A nanobody against a ChsH2 zinc ribbon protein

The target was a ChsH2 rubredoxin-like zinc ribbon domain-containing protein from Nitrososphaerota, or possibly one domain of it. The binding site lay almost entirely on β-strands.

Target sequence: MNFESELAQGKFFIPECTVCEKIVWPPAEFCNNCMGTVSLKKGDFMGKILEYSVHNEAYFCIVEIENTFRIMAKISEKPHIGQDVKISKCGINNGNYFFQVN

Starting nanobody: EVQLVESGGGLVQPGGSLRLSCTASGMFLGYIAMGWYRQAPGNQRELAATIDSFGSTDYADSVKGRFTISRDKNTVYLQMNSLKPEDTAVYYCHLAVFSRSGKRVDYWGQGTQVTVSS

In silico complex, binder last:
Amino acid sequence: MNFESELAQGKFFIPECTVCEKIVWPPAEFCNNCMGTVSLKKGDFMGKILEYSVHNEAYFCIVEIENTFRIMAKISEKPHIGQDVKISKCGINNGNYFFQVN
Amino acid sequence: EVQLVESGGGLVQPGGSLRLSCTASGMFLGYIAMGWYRQAPGNQRELAATIDSFGSTDYADSVKGRFTISRDKNTVYLQMNSLKPEDTAVYYCHLAVFSRSGKRVDYWGQGTQVTVSS
């Protein structure tokens, strides 16, 4: 099970330790604290916009996923702080993760 | 603290090429954009080229087709071809980030002189 392989196909699954049930972010094969194996959790994960900025008419935001970890994402319409969002697109571009939310 | 290290400027004949680089170091949550602005004597600083964290680029009309911006992690490159005397300016690296506090912060390099002269 490979997080980057799924992400490259546009599938966002959250890495979770099978032993201690903690989310493992950044993604890794083993949990740092308990050395448990990490599996991908499929779901419709909730995000919340913490901050945003504009560059060349595109909106960039910091999104807190499942109240646990933060990603940077693009959003097409002007957002507001505290807005609930979900991952609408994701992938890997030149070795870097990218996310879009709506 | 974020720092920008610029290189690549110099003197070149019209029609020549230069490649600028700028490396960002420091702690921040993520890039919004990186690029170059330029300032000729007596003028205001103007955009030359920018690339955002998703790879979208923007160029001043005066450099389109001649300049190419690219990014590899924390380093941005500006390939400047078919240089003209009017490209003579100080080129400032620009970095926009979300800081560790989550707020947008803009950083500027010290500037790199580019001189196009026969």

The site included target F60, I62 and M72, along with the polar E51, S53, H55 and K74, and all three binder CDR loops reached it. Numbering is sequential along each chain and follows no antibody scheme. Structures and binding changes alike were computed, not measured. Each variant was made from the best design so far, the incumbent.

1. G30T/Y31I changed two CDR1 residues that only grazed target M72. Predicted target engagement improved over the starting design, and the variant became the incumbent. Binder T30 now rested against M72, as did binder F54, while I31 stayed marginal. A side chain in place of glycine probably filled space beside the methionine, although neither mutation was tested alone.

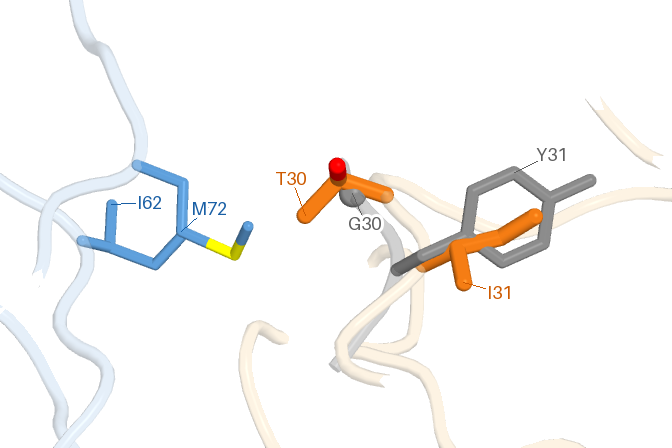
G30T/Y31I near target I62 and M72, with old side chains gray, new ones orange and target residues blue. Each close-up shows one of several predicted models, with close polar atoms joined by dashes; the text counts only contacts that most of the models share.

2. I32L/D52I/F54Y altered three binder residues around target F60. I32 also met target H55, D52 formed a salt bridge with target K74, and F54 lay against target M72, A73, K74 and F98. All told, the variant was predicted to bind more weakly, and it was dropped. Y54 added hydrogen bonds to the target backbone, but the salt bridge and the A73 contact disappeared, perhaps outweighing that gain.

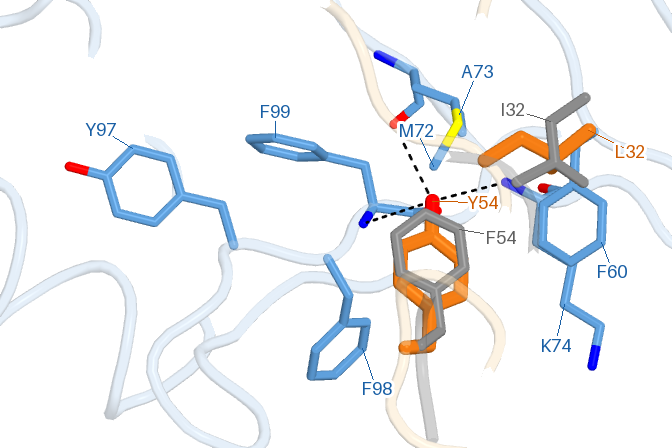
F54Y and I32L among target F60, M72, A73, K74 and F98.

3. K103R exchanged a CDR3 lysine that had paired with target E51 at the start but had no stable partner in the incumbent. For this binder, the mutation was neutral for predicted binding and was not kept. Arginine found no lasting contact either, which probably explained the result.

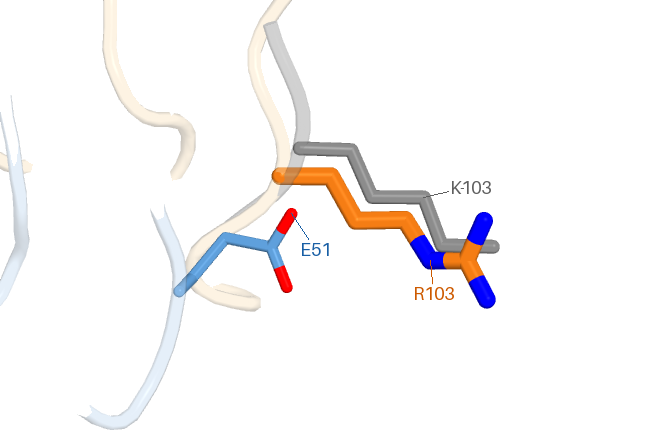
K103R beside target E51.

4. S53Y/F98L replaced binder S53, which brushed target M72, and binder F98, which sat against target Y52, S53, F60, C61, I62 and M72. Judged against the incumbent, the variant's predicted hold was far looser, and it was discarded. It could not be placed reliably on the target. Losing the broad aromatic ring was a plausible cause, though the bulky tyrosine could also have interfered.

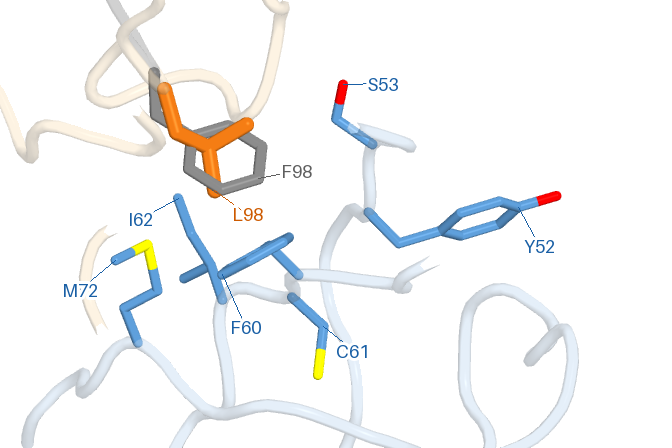
F98L with target Y52, S53, F60, C61, I62 and M72.

5. I32N put an amide in place of the CDR1 isoleucine lying against target H55 and F60. Compared with the incumbent, it produced far looser predicted binding and was rejected. No dependable binding geometry emerged. Because asparagine is similar in size to isoleucine, the likely cost was burying a polar group against an aromatic surface.

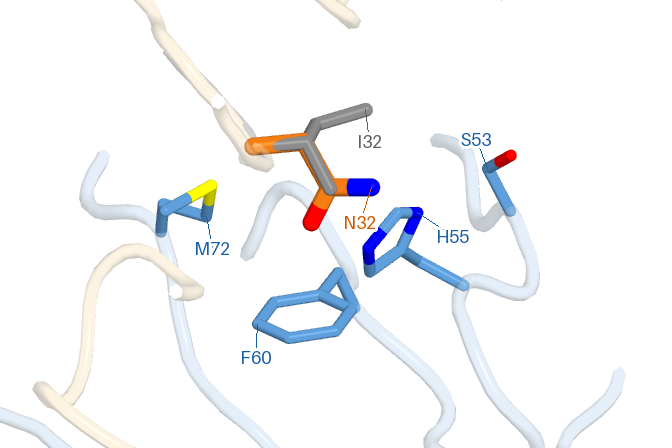
The I32N variant laid onto the earlier design's pose, near target S53, H55, F60 and M72.

6. R104P removed a CDR3 arginine that touched target S53 and hydrogen-bonded to the backbone of target V54. With this mutation the complex was predicted to form more readily, and the variant became the incumbent. Proline kept the S53 contact without the hydrogen bond, and binder I32 drew away from target H55. The contacts did not explain the gain; proline may have stiffened the loop in a suitable shape.

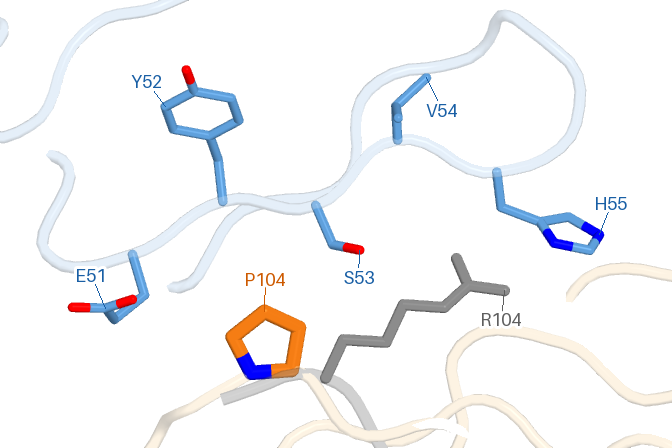
R104P along target residues E51 to H55.

7. L29F/R100G changed a CDR1 leucine that skimmed target I62 and a CDR3 arginine with no stable contact. Predicted engagement fell sharply, and the incumbent stood. F29 found no steady partner, and G100 only grazed target E51, Y52 and S53. Binder T50 lost its hydrogen bond to target H55, and contacts with target N56 and M72 also lapsed. Glycine may have loosened CDR3 and shifted the binder, but its effect was not isolated.

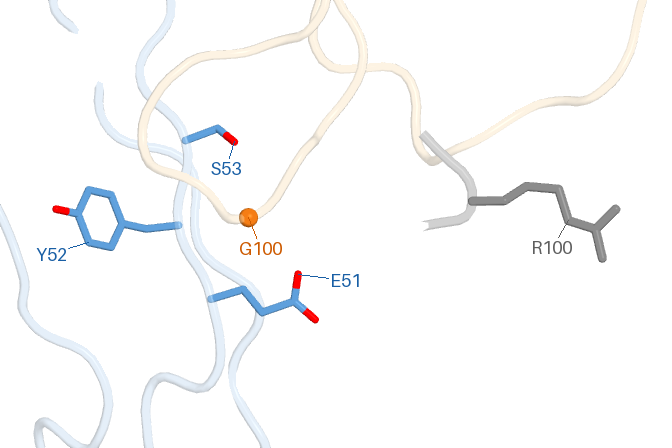
R100G near target E51, Y52 and S53, with the old binder laid onto the new pose.

8. T50V substituted a methyl for the hydroxyl of a CDR2 threonine that hydrogen-bonded to target H55. All told, the variant was expected to bind more weakly, and it was set aside. Valine made only glancing contact with target H55 and N56, and binder D58 came away from N56. Since the two side chains have nearly the same shape, the missing hydrogen bond was the likely cause.

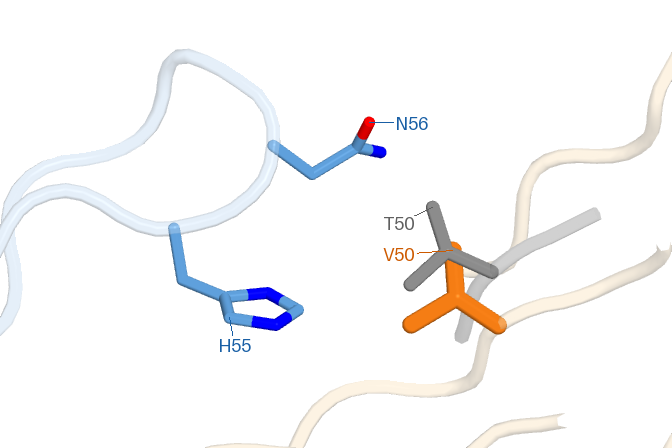
T50V beside target H55 and N56.

9. I31V/F54I shortened binder I31, at the fringe of target M72, and removed the CDR2 ring that covered target F60, M72, A73, K74 and F98. For this binder, the pair greatly hindered predicted binding and was not kept. I54 retained target K74 and F98 and a backbone hydrogen bond to target N93, but no longer reached the others. Valine's contact matched that of I31, so suspicion fell mainly on the lost ring.

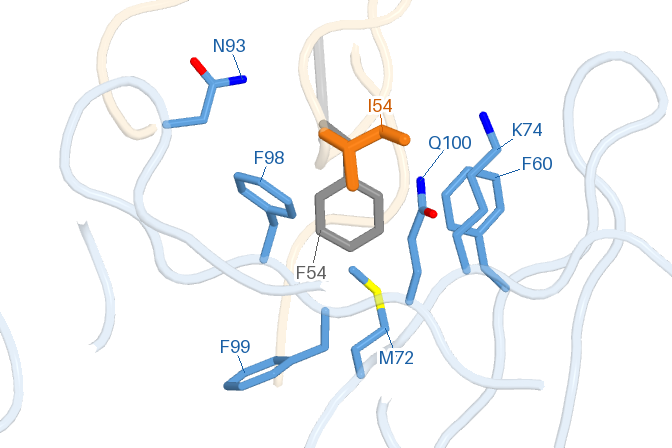
F54I among target F60, M72, K74, N93 and F98.

10. I32V/F54M/F98W changed three binder residues that converged on target F60, with both phenylalanines also meeting target M72. Against the incumbent, the variant's modelled hold was far looser, and it was discarded. Its position on the target was uncertain. Reshaping so much of the hydrophobic center probably spoiled the fit, although no single mutation could be blamed.

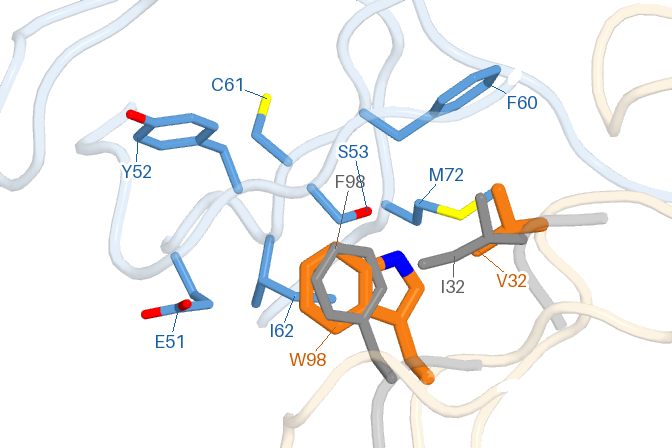
F98W and I32V with target Y52, F60, I62 and M72.

11. I31M lengthened a CDR1 side chain that scarcely reached target M72. It produced equivalent predicted binding, so the incumbent remained. Methionine was just as peripheral, though binder I32 regained contact with target H55. Position 31 appeared to contribute little directly.

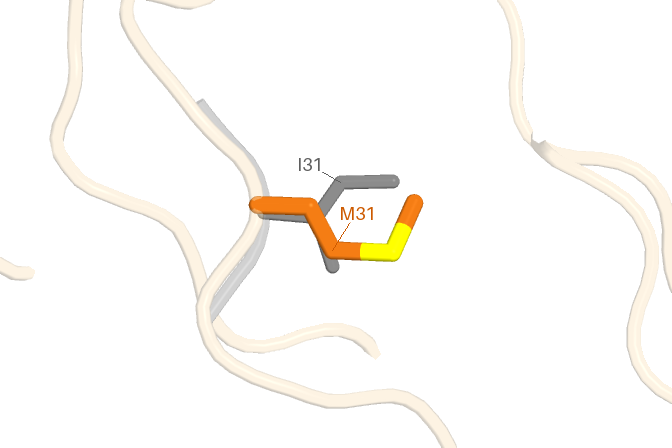
I31M, with no target residue close enough to be drawn.

12. S53N/S56D replaced two CDR2 serines in faint contact with target M72 and K74, respectively. The complex was predicted to form about as readily as before, and neither mutation was retained. Binder N53 settled against M72, and binder D56 formed a salt bridge with K74. The cost of stripping water from these polar groups may have cancelled the benefit.

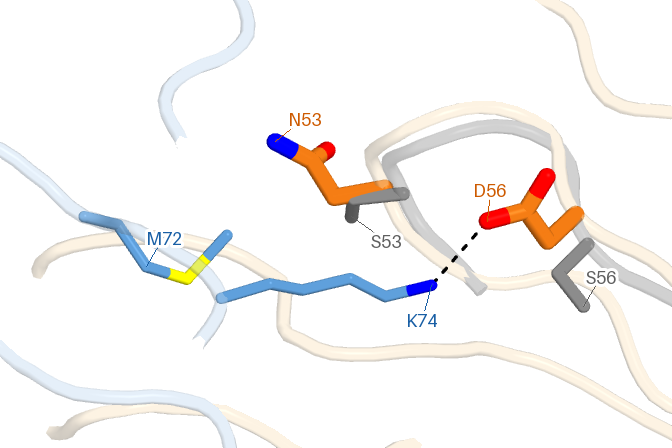
S53N/S56D beside target M72 and K74.

13. L29F/T30V/T57P changed binder L29, which skimmed target I62, binder T30, which rested on target M72, and binder T57, which had no stable contact. Predicted engagement improved, and the variant became the incumbent. F29 spread across target I62, R70 and I71, V30 kept M72, and P57 remained without a partner. The ring's added surface probably helped, but it had made no such contacts in variant 7, so its value seemed to depend on the accompanying mutations.

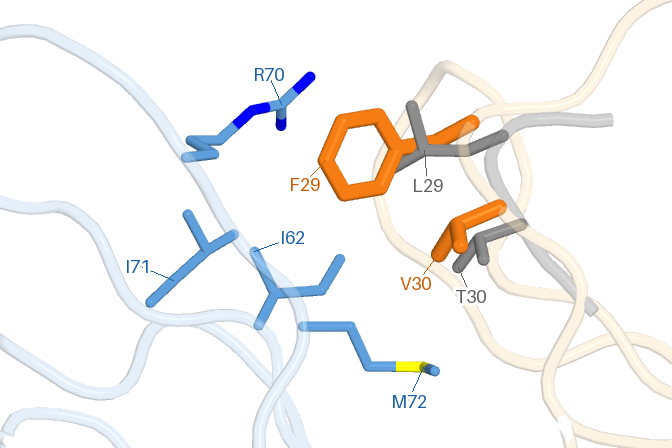
L29F and T30V with target I62, R70, I71 and M72.

14. F29S/V30G/I31Y removed the ring on target I62, R70 and I71 and restored the starting residues at two binder positions near target M72. All told, the variant was predicted to bind far more weakly, and it was dropped. S29 hardly reached target I62, and G30 and Y31 only brushed M72. Binder T50 also switched its hydrogen bond from target H55 to N56. The loss of nonpolar CDR1 surface was the likeliest explanation.

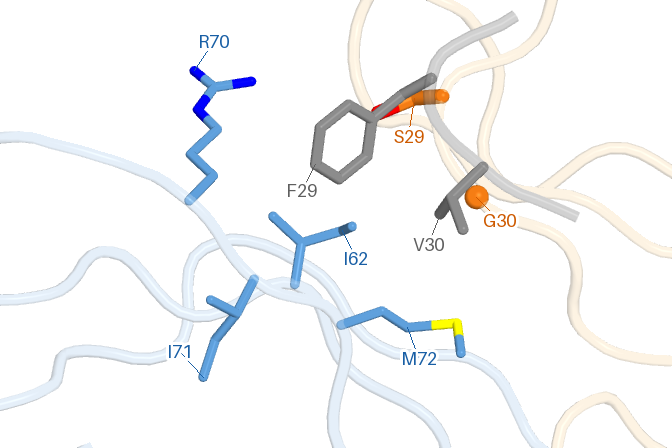
F29S and V30G with target I62, R70, I71 and M72.

15. I32Y/P104H replaced the isoleucine on target F60 and the proline on target E51 and S53. For this binder, the pair hindered predicted binding and was not kept. Y32 hydrogen-bonded to target S53 and touched target H55, F60 and M72, while H104 kept only target S53. Crowding by tyrosine or the loss of proline could have outweighed the added contacts.

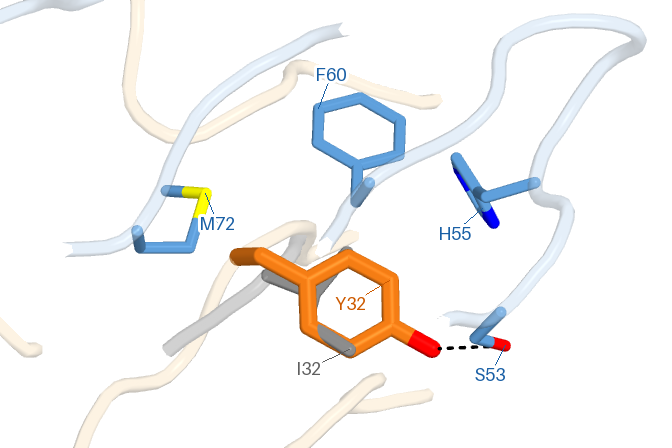
I32Y among target S53, H55, F60 and M72.

16. S53I/F98W enlarged binder S53, at the edge of target M72 and N96, and binder F98, which spanned target E51 to S53, F60 to I62, and M72. Judged against the incumbent, the predicted hold was far looser, and the variant was rejected. Tryptophan met the same residues and isoleucine made closer contact, so the contacts did not explain the loss. The larger ring may have fitted poorly, though F98W was never tested alone.

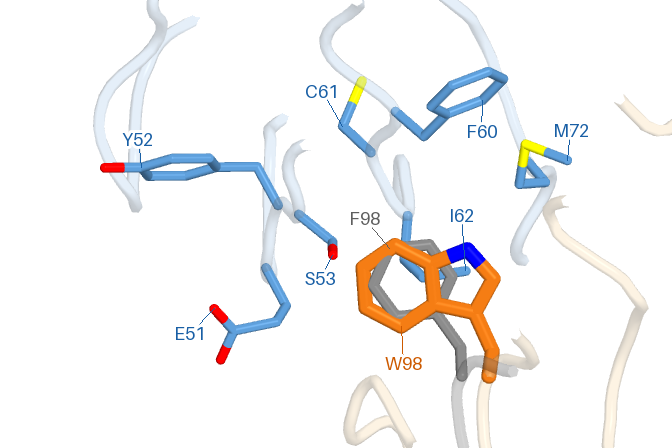
F98W with target E51, Y52, S53, F60, I62 and M72.

17. P104K replaced only the proline lying against target E51 and S53. Compared with the incumbent, it produced looser predicted binding and was not adopted. Like the original arginine, lysine touched target S53 and hydrogen-bonded to the backbone of target V54. Binder F29 meanwhile lost target I62, R70 and I71, suggesting that proline helped seat the whole nanobody.

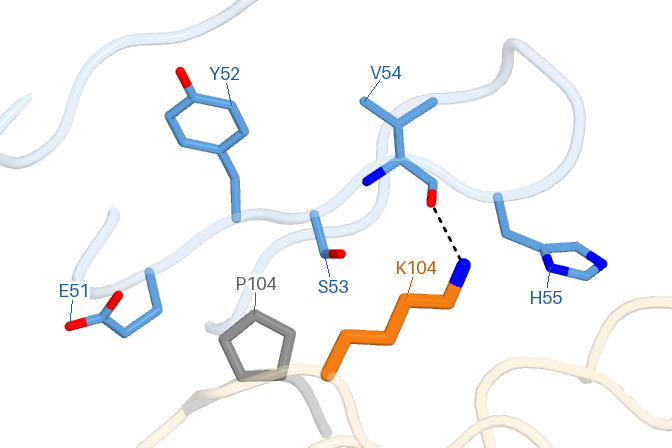
P104K along target residues E51 to H55.

The best design was variant 13, which carried L29F/G30V/Y31I/T57P/R104P relative to the start. It was predicted to bind far better than the starting nanobody, and its interface was modelled with confidence.

Final sequence: EVQLVESGGGLVQPGGSLRLSCTASGMFFVIIAMGWYRQAPGNQRELAATIDSFGSPDYADSVKGRFTISRDKNTVYLQMNSLKPEDTAVYYCHLAVFSRSGKPVDYWGQGTQVTVSS

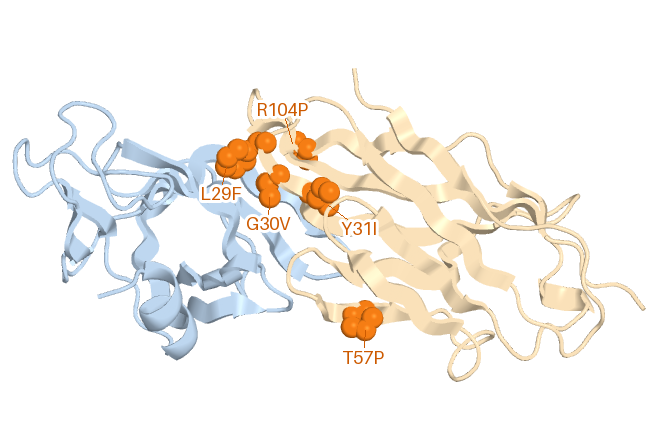
The final complex, with the target pale blue, the binder pale orange and side chains that differ from the start as orange spheres.

The predictions favored a close hydrophobic fit around target F60 and M72, carried by binder F54 and F98 with isoleucine at 32. Phenylalanine at binder 29 and a small branched residue at 30 extended that surface over target I62, R70, I71 and M72. They also favored threonine at binder 50, hydrogen-bonded to target H55, and proline at 104 over a long basic side chain. Changes to avoid in the binder were asparagine at 32, loss of the hydroxyl at 50 and, on the evidence of combined mutations only, replacing F54 or F98, shrinking 29 and 30, or placing glycine at 100. Extra hydrogen bonds or a peripheral salt bridge did not in themselves ensure tighter predicted binding.